Our target was a DUF2845 domain-containing protein from Pseudomonas: MRCSRGIASEGDTRQEVIDKCGEPVNKEIWEPGVRNQNTKTPKKGAAHVEFWTYGPDGGVYRKLRFIDDRLVQVEIIWK

The starting binder was this nanobody: QVQLQESGGGLVQAGGSLRLSCAASGRTGLLLKMGWFRQAPGKEREFVTAIKVKSGGTNYADSVKGRFTISRDNAKNTAYLQMNSLKPEDTAVYYCAGKAPSPYSPGIYEIYWGQGTQVTVSS

The two are predicted to dock like this:
């Protein structure tokens, strides 16, 4: 993903993406382990997942997926 | 990467028709979607229509439904925009767009833009 201060690439941390691209317009955070209702202990092996939205930029949004603080996907949304 | 070249723009009277073409070259085997955007003076670029390369599935902005038709010739890697019942508010630079995964980061999608072609609809 081309940004004003660099290219956001697969494997970038959330902070590296902020440094390159600035703050997203939206973040959605999925916490690991909250589905174990009996113990409230995080489910072992569950990932920390965040979805960040950038845009609009000329009718285009970008949606980023981070797994355990690593960028794994950039989707382009244009309807 | 992918290069996109539009053609077919021009001056047309209101109620008239025009057909735009977008030829893709380069790594065209990676294309997932082709589409059209437009930008009128002083306005942001807006989505017009798109076609999925494999399924042929189409999507249209509400403002052009029933008047514009997107199609694609897979052998030529070319998308077409048939514009009918043109209105002065359709006046804009029309941009072809292509969506493909990055060859360097497969989870990263990229958008490719053409240079644009002017469409002017006079009343």
């Amino acid at each position: 993903m081309r940004c004003s201060r660099g290219i956001a690439s697969e494997g970038d941390t959330r902070q590296e993406v902020i440094d390159k691209c600035g703050e997203p317009v939206n973040k959605e955070i999925w916490e690991p382990g909250v589905r174990n209702q009996n113990t409230k202990t995080p489910k072992k092996g569950a990932a920390h997942v965040e979805f960040w939205t950038y845009g609009p930029d000329g009718g285009v949004y970008r949606k980023l997926r981070f797994i355990d603080d690593r960028l794994v996907q950039v989707e382009i949304i244009w309807k | 990467q992918v290069q996109l070249q539009e053609s077919g723009g021009g001056l047309v009277q209101a109620g008239g028709s025009l057909r735009l073409s977008c030829a893709a070259s380069g790594r065209t085997g990676l294309l997932l979607k082709m589409g059209w955007f437009r930008q009128a003076p002083g306005k942001e670029r807006e989505f017009v229509t798109a076609i999925k390369v494999k399924s042929g599935g189409t999507n249209y902005a509400d403002s052009v439904k029933g008047r514009f038709t997107i199609s694609r010739d897979n052998a030529k890697n070319t998308a077409y925009l048939q514009m009918n019942s043109l209105k002065p508010e359709d006046t804009a630079v029309y941009y072809c767009a292509g969506k493909a995964p990055s060859p360097y980061s497969p989870g990263i999608y990229e958008i490719y833009w053409g240079q644009g072609t002017q469409v002017t609809v006079s009343s």

Residues are numbered sequentially along each chain, without an antibody scheme. Every structure and every effect on binding I'll describe was computed, and none was measured.

The site centred on the target's last strand. The binder's CDR3 lay alongside it, with Gly107 and Tyr109 making backbone hydrogen bonds to target Val74. Further along, target Trp78 sat among binder Lys33, Phe37, Phe47, Ala97, Lys99 and Ile111. The binder's framework also met the target from Gly58 to Val60.

## Step 1: N59D+Y109K+I111F

Binder Asn59 hydrogen-bonded to the backbone of target Lys79, Tyr109 lay against Glu75 and Ile76, and Ile111 against Ile76 and Trp78. N59D+Y109K+I111F, when placed in the starting design, shifted predicted binding very unfavorably. No reliable complex emerged, and the three changes could not be judged separately.

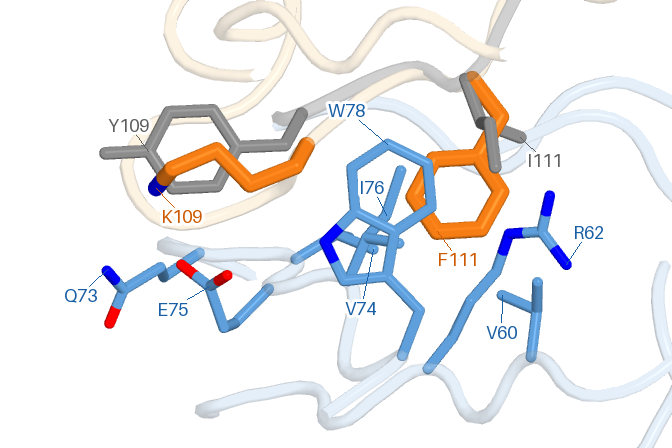
I111F and Y109K overlaid on the earlier pose near target Glu75, Ile76 and Trp78, with old side chains gray, new ones orange and target residues blue. These views use one predicted model apiece and draw its polar contacts as dashes; the description keeps to bonds found in a majority of the models.

## Step 2: K52D+Y109E+I111E

Binder Lys52, in CDR2, had no steady contact, while Tyr109 and Ile111 shared target Ile76. When K52D+Y109E+I111E was introduced into the starting design, predicted binding declined steeply. The binder could not be placed with confidence. Perhaps acids suited this hydrophobic stretch poorly, though any of the three might have been responsible.

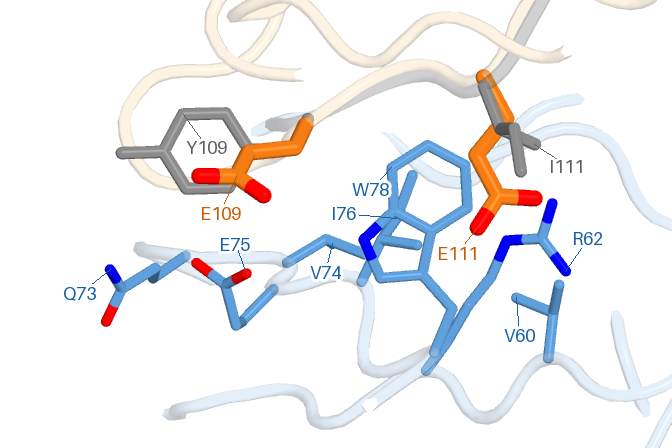
I111E and Y109E overlaid on the earlier pose, beside target Glu75, Ile76 and Trp78.

## Step 3: K33R+G107I+Y109E

Binder Lys33, in CDR1, rested on target Trp78, and Gly107 and Tyr109 held the backbone of Val74. In this binder, K33R+G107I+Y109E boosted predicted binding, and it became the best design so far.

Arg33 stayed on Trp78, and both bonds to Val74 survived. Ile107 added packing against target Glu10, Val72 and Gln73. Glu109 gained a hydrogen bond to the Ile76 backbone, despite sitting near the like charge of Glu75. These gains may have outweighed the loss of binder Lys99's salt bridge to Glu75 and some Ile108 packing, though no single change can take the credit. Notice that Y109E, part of the previous setback, was tolerated here.

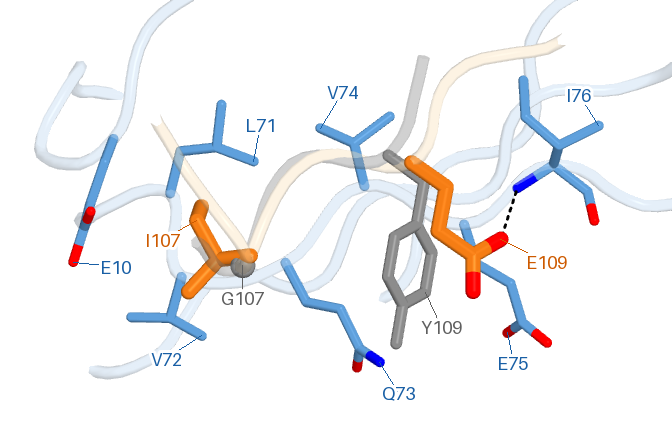
Y109E and G107I beside target Glu10 and the strand from Leu71 to Ile76.

## Step 4: K99Y

Binder Lys99, in CDR3, lay across target Ile76 and Trp78 and hydrogen-bonded to the Ile76 backbone. Now, when it came to K99Y, predicted binding got much worse. There was no trustworthy pose. A rigid ring probably could not fit where the slender lysine had reached.

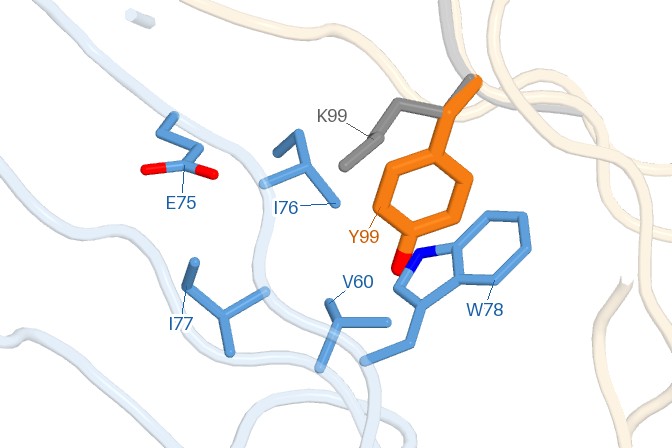
K99Y overlaid on the earlier pose, near target Ile76 and Trp78.

## Step 5: G35T+G98D

Binder Gly35 in CDR1 and Gly98 in CDR3 only grazed target Trp78. G35T+G98D, when placed in the best design so far, shifted modelled binding sharply for the worse. The complex became uncertain, possibly because a new side chain took up room the tryptophan needed.

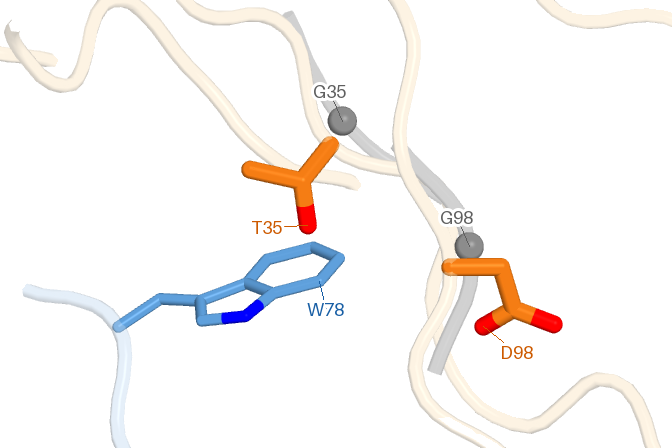
G98D and G35T overlaid on the earlier pose, with target Trp78.

## Step 6: S105G+I108V+E109G

In CDR3, Ser105 brushed target Glu10, Ile108 leaned on Val74, and Glu109 bonded to the backbones of Val74 and Ile76. When S105G+I108V+E109G was introduced, expected binding declined heavily. No dependable contacts could be read. Three shorter residues, two of them glycines, may have both removed packing and loosened the loop.

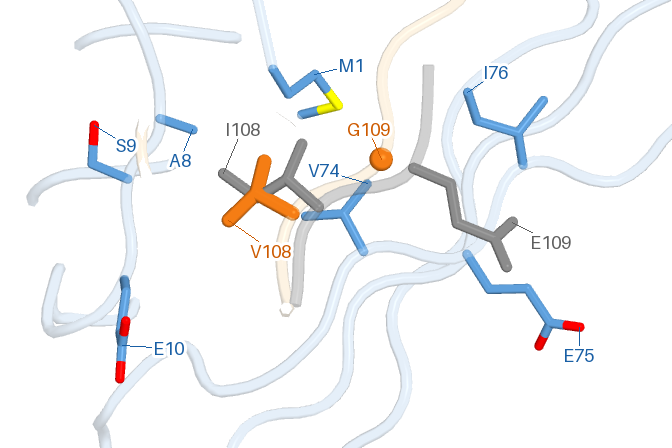
E109G and I108V near target Glu10, Val74, Glu75 and Ile76.

## Step 7: G35F

Here binder Gly35, at the edge of target Trp78, changed alone. In this binder, G35F greatly reduced predicted binding. No convincing complex formed, which suggests there was no space for a ring beside the tryptophan.

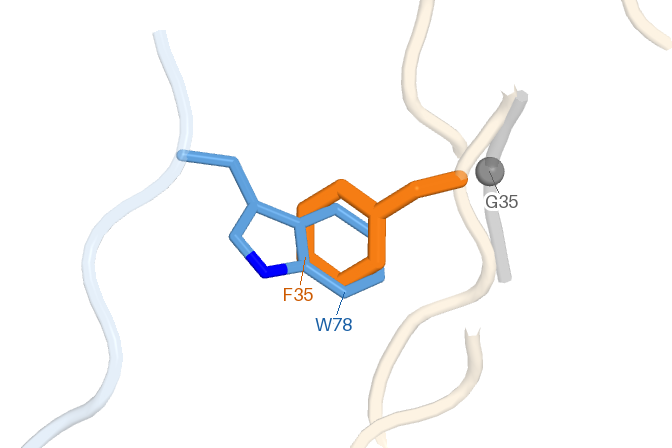
G35F overlaid on the earlier pose, with target Trp78.

## Step 8: I111Q

Binder Ile111 sat against target Ile76 and Trp78. When it came to I111Q, modelled binding got far worse. The pose was unreliable, but a polar amide plausibly made a poor neighbour for two hydrophobic side chains. This position may therefore have contributed to the first two setbacks.

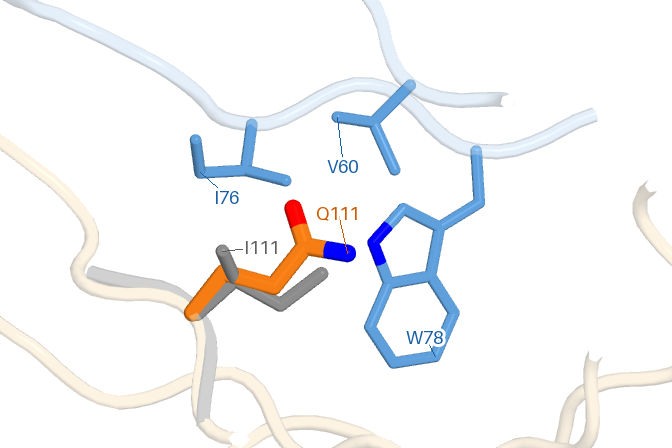
I111Q overlaid on the earlier pose, among target Val60, Ile76 and Trp78.

## Step 9: R33S+I111D

Binder Arg33 and Ile111 both touched target Trp78. R33S+I111D, when placed in the best design so far, shifted predicted binding very unfavorably. The binder found no settled position. Given the glutamine result, losing Ile111 could have been enough, although the serine's share was unknown.

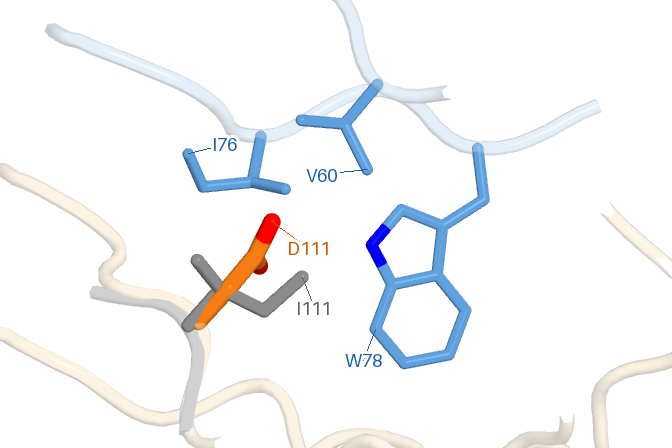
I111D overlaid on the earlier pose, among target Val60, Ile76 and Trp78.

## Step 10: S105H+I107W+E109F

Binder Ser105 skimmed target Glu10, while Ile107 and Glu109 followed the strand from Val72 to Ile76. When S105H+I107W+E109F was introduced, computed binding declined sharply, leaving no credible pose. Position 109 had already accommodated tyrosine, so bulk at 107 or 105 is a reasonable suspect, as is losing the glutamate's hydrogen bond.

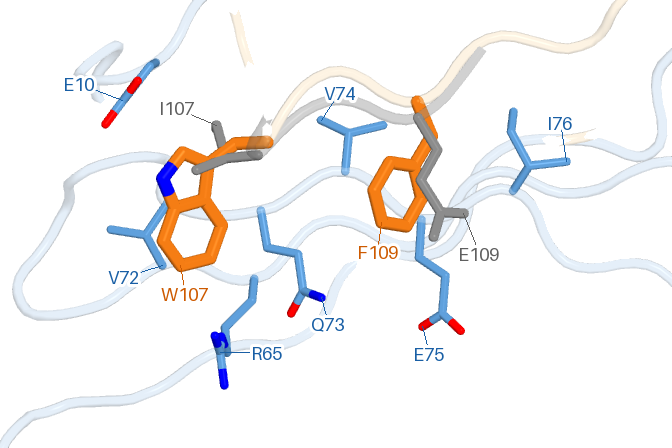
I107W and E109F overlaid on the earlier pose, along target Val72 to Ile76.

## Step 11: R33E

Binder Arg33 lay against target Trp78. In this binder, the charge reversal R33E boosted predicted binding, and it was carried forward.

Glu33 still touched Trp78. Elsewhere, binder Arg45 gained a hydrogen bond to the backbone of target Asp57, Glu109 no longer sat close to the charge of target Glu75, and Ile111 came away from target Ile76. An acid may have suited the neighbourhood of target Lys79, but no salt bridge appeared, so the benefit may have been indirect.

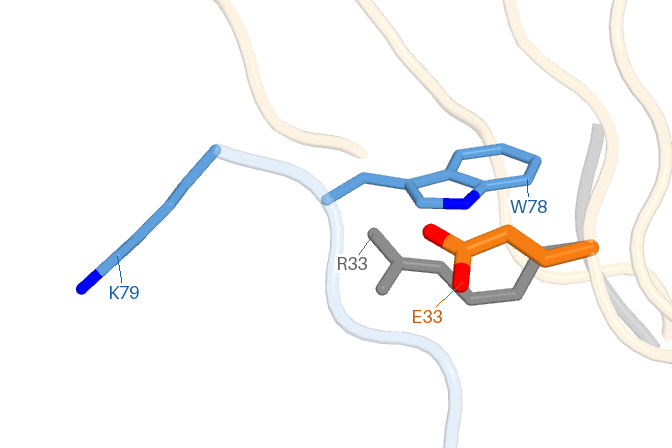
R33E beside target Trp78 and Lys79.

## Step 12: G35D

Binder Gly35 still made only glancing contact with target Trp78. Now, when it came to G35D, predicted binding got much worse. Again the complex was unresolved. With both an acid and an aromatic failing alone, the likeliest reading was that this spot needed glycine's small size.

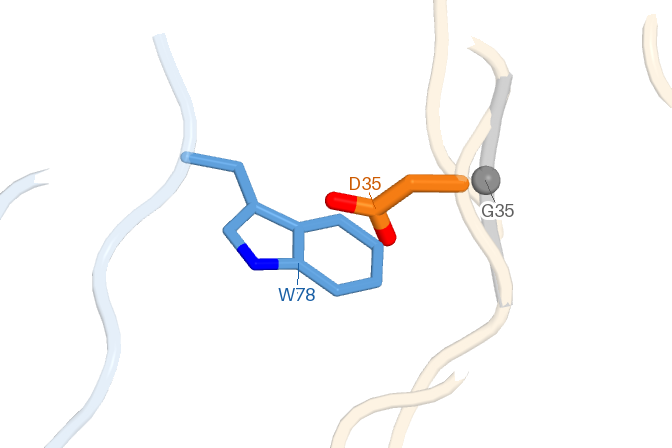
G35D overlaid on the earlier pose, with target Trp78.

## Step 13: A97G+K99F+I108L

Binder Ala97 supported target Trp78, Lys99 bonded to the Ile76 backbone, and Ile108 touched Ser9 and Val74. A97G+K99F+I108L, when placed in the best design so far, shifted expected binding strongly for the worse.

This time the contacts were readable. Gly97 hardly reached Trp78, Phe99 kept its packing but lacked the hydrogen bond, and Leu108 retained only Val74. Binder Arg45 also lost its bond to target Asp57. Several losses probably added up.

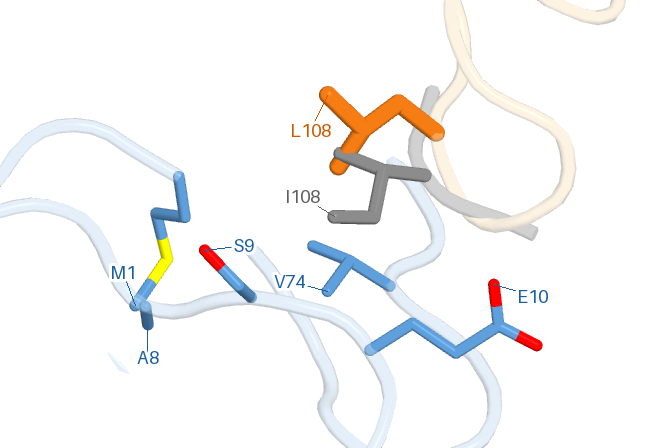
I108L near target Ser9, Glu10 and Val74.

## Step 14: S105K

Binder Ser105 was just within reach of target Glu10. When S105K was introduced, predicted binding declined. Lys105 formed no salt bridge with Glu10 and merely brushed target Ser9, while binder Ile108 lost its own contact with Ser9. The longer side chain may have disturbed this edge without adding anything.

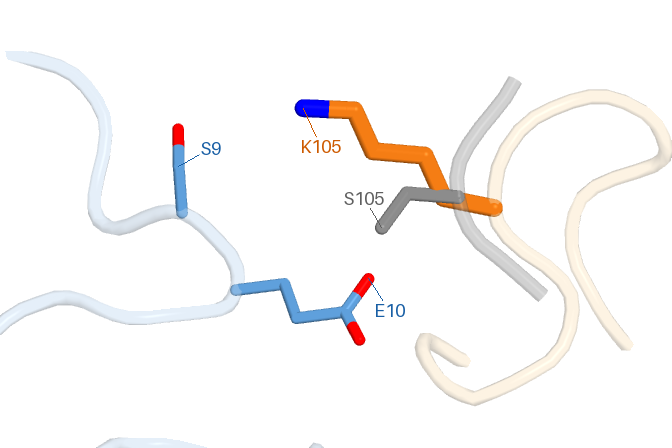
S105K beside target Ser9 and Glu10.

## Step 15: K99M

Binder Lys99 offered both packing and a hydrogen bond at target Ile76. In this binder, K99M reduced modelled binding. Met99 still lay on Ile76 and Trp78, but the bond was gone. That was our cleanest hint that lysine's amino group mattered as well as its hydrocarbon stem.

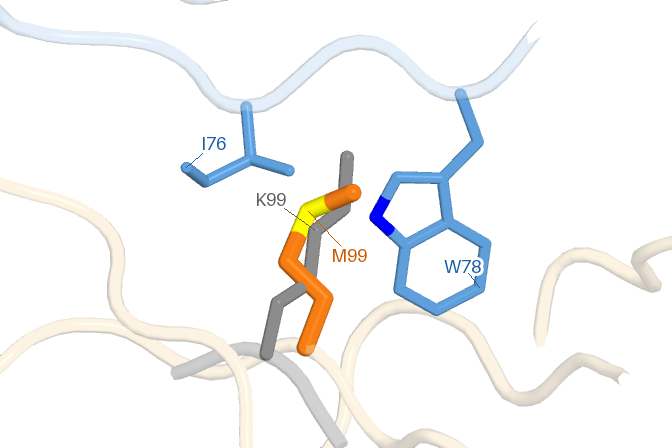
K99M against target Ile76 and Trp78.

## Step 16: E33S+K99R+E110F

Binder Glu33 touched target Trp78, Lys99 held Ile76 and Trp78, and Glu110 grazed Ile76. When it came to E33S+K99R+E110F, predicted binding got far worse. No reliable structure was available to explain why. Keeping a positive charge at 99 was not sufficient in this combination.

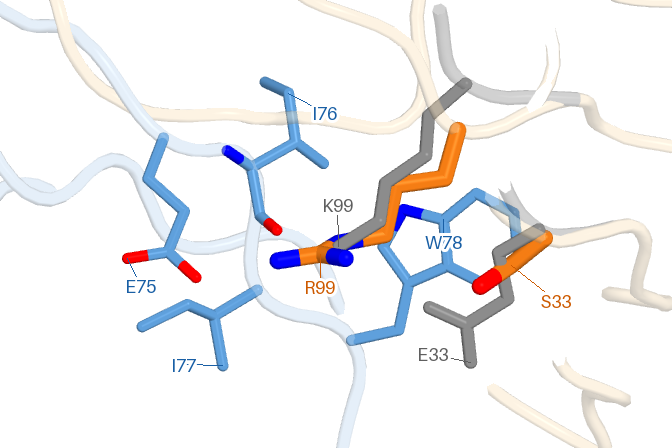
K99R and E33S overlaid on the earlier pose, near target Glu75 to Trp78.

## Step 17: M34I

Binder Met34, in CDR1, had only marginal contact with target Trp78. M34I, when placed in the best design so far, left predicted binding about where it was. Ile34 was just as peripheral, which probably explains the indifference, and the change was not kept.

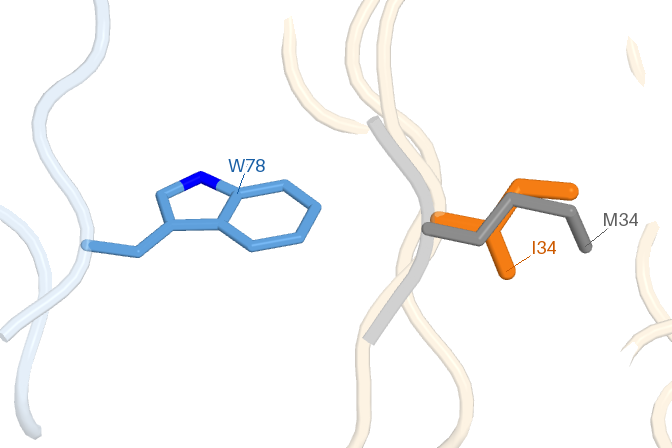
M34I near target Trp78.

## Step 18: G98N

Binder Gly98 also lay at the fringe of target Trp78. When G98N was introduced, computed binding held roughly steady, and glycine was retained. Asn98 scarcely touched the tryptophan. Room for a side chain here points toward G35T as the trouble in step 5, although aspartate's charge could also have mattered.

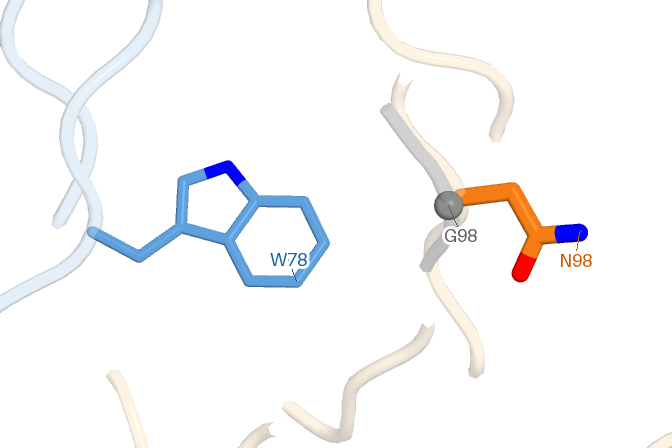
G98N near target Trp78.

## Step 19: S105G+I107L

Binder Ser105 brushed target Glu10, while Ile107 touched Glu10, Val72 and Gln73 and bonded to the Val74 backbone. In this binder, S105G+I107L boosted predicted binding, and both changes were kept.

Gly105 remained peripheral, and Leu107 kept only Gln73 and the Val74 bond. The gains came elsewhere: binder Glu44 met target Gly58 and hydrogen-bonded to its backbone, and binder Tyr104 reached target Ile7. Meanwhile, binder Glu33 and Ile111 slipped off Trp78, and Ile108 off Ser9. The pair may have let the binder settle differently, but neither change was tested alone.

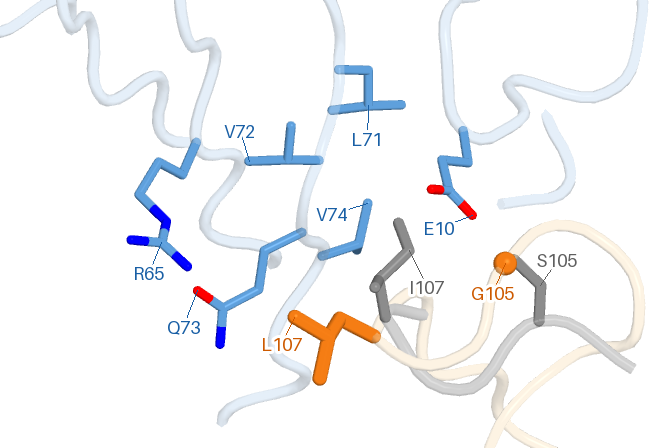
I107L and S105G near target Glu10, Val72, Gln73 and Val74.

## The design and its lessons

The best design overall came from step 19. Relative to the start, it carried K33E+S105G+G107L+Y109E, with far better predicted binding and a confidently modelled interface.

Here is its sequence: QVQLQESGGGLVQAGGSLRLSCAASGRTGLLLEMGWFRQAPGKEREFVTAIKVKSGGTNYADSVKGRFTISRDNAKNTAYLQMNSLKPEDTAVYYCAGKAPSPYGPLIEEIYWGQGTQVTVSS

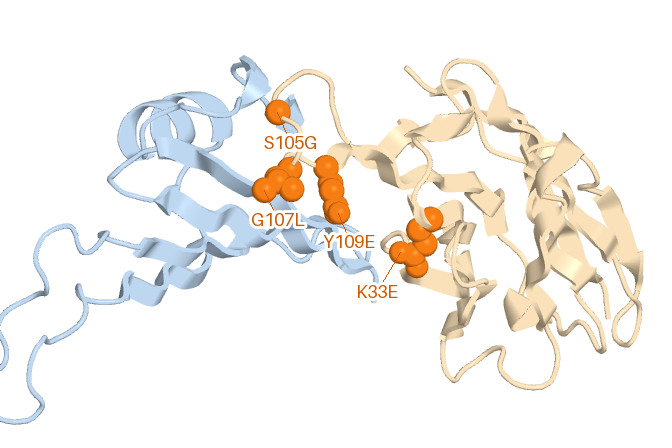
The whole final complex, with the target pale blue, the binder pale orange and side chains that differ from the start as orange spheres.

So what does this target want? The predictions favored a CDR3 paired with its last strand, with binder positions 107 and 109 making backbone bonds to target Val74. The improved designs had an aliphatic side chain at 107 and glutamate at 109, though these always arrived with other changes. Lysine was preferred at binder position 99, where it both packed against target Ile76 and Trp78 and bonded to the Ile76 backbone. Binder Tyr104 and Ile108 covered the region around target Glu10.

Around target Trp78, the predictions favored a hydrophobic pocket, with aromatic walls from binder Phe37 and Phe47, small residues at Ala50 and Ala97, and glycine at 35. Binder position 33 did better as glutamate than as arginine. In the framework, Glu44 and Arg45 supplied hydrogen bonds to the target's Asp57–Gly58 loop, and Trp113 covered target Val60.

They argued against side chains at binder position 35, replacing Lys99, lysine at 105, and polar residues at 111, even though Ile111 made no steady contact in the final model. And remember that a faint contact was no guarantee of freedom: binder positions 34, 35 and 98 all just grazed Trp78, yet only 34 and 98 tolerated a change.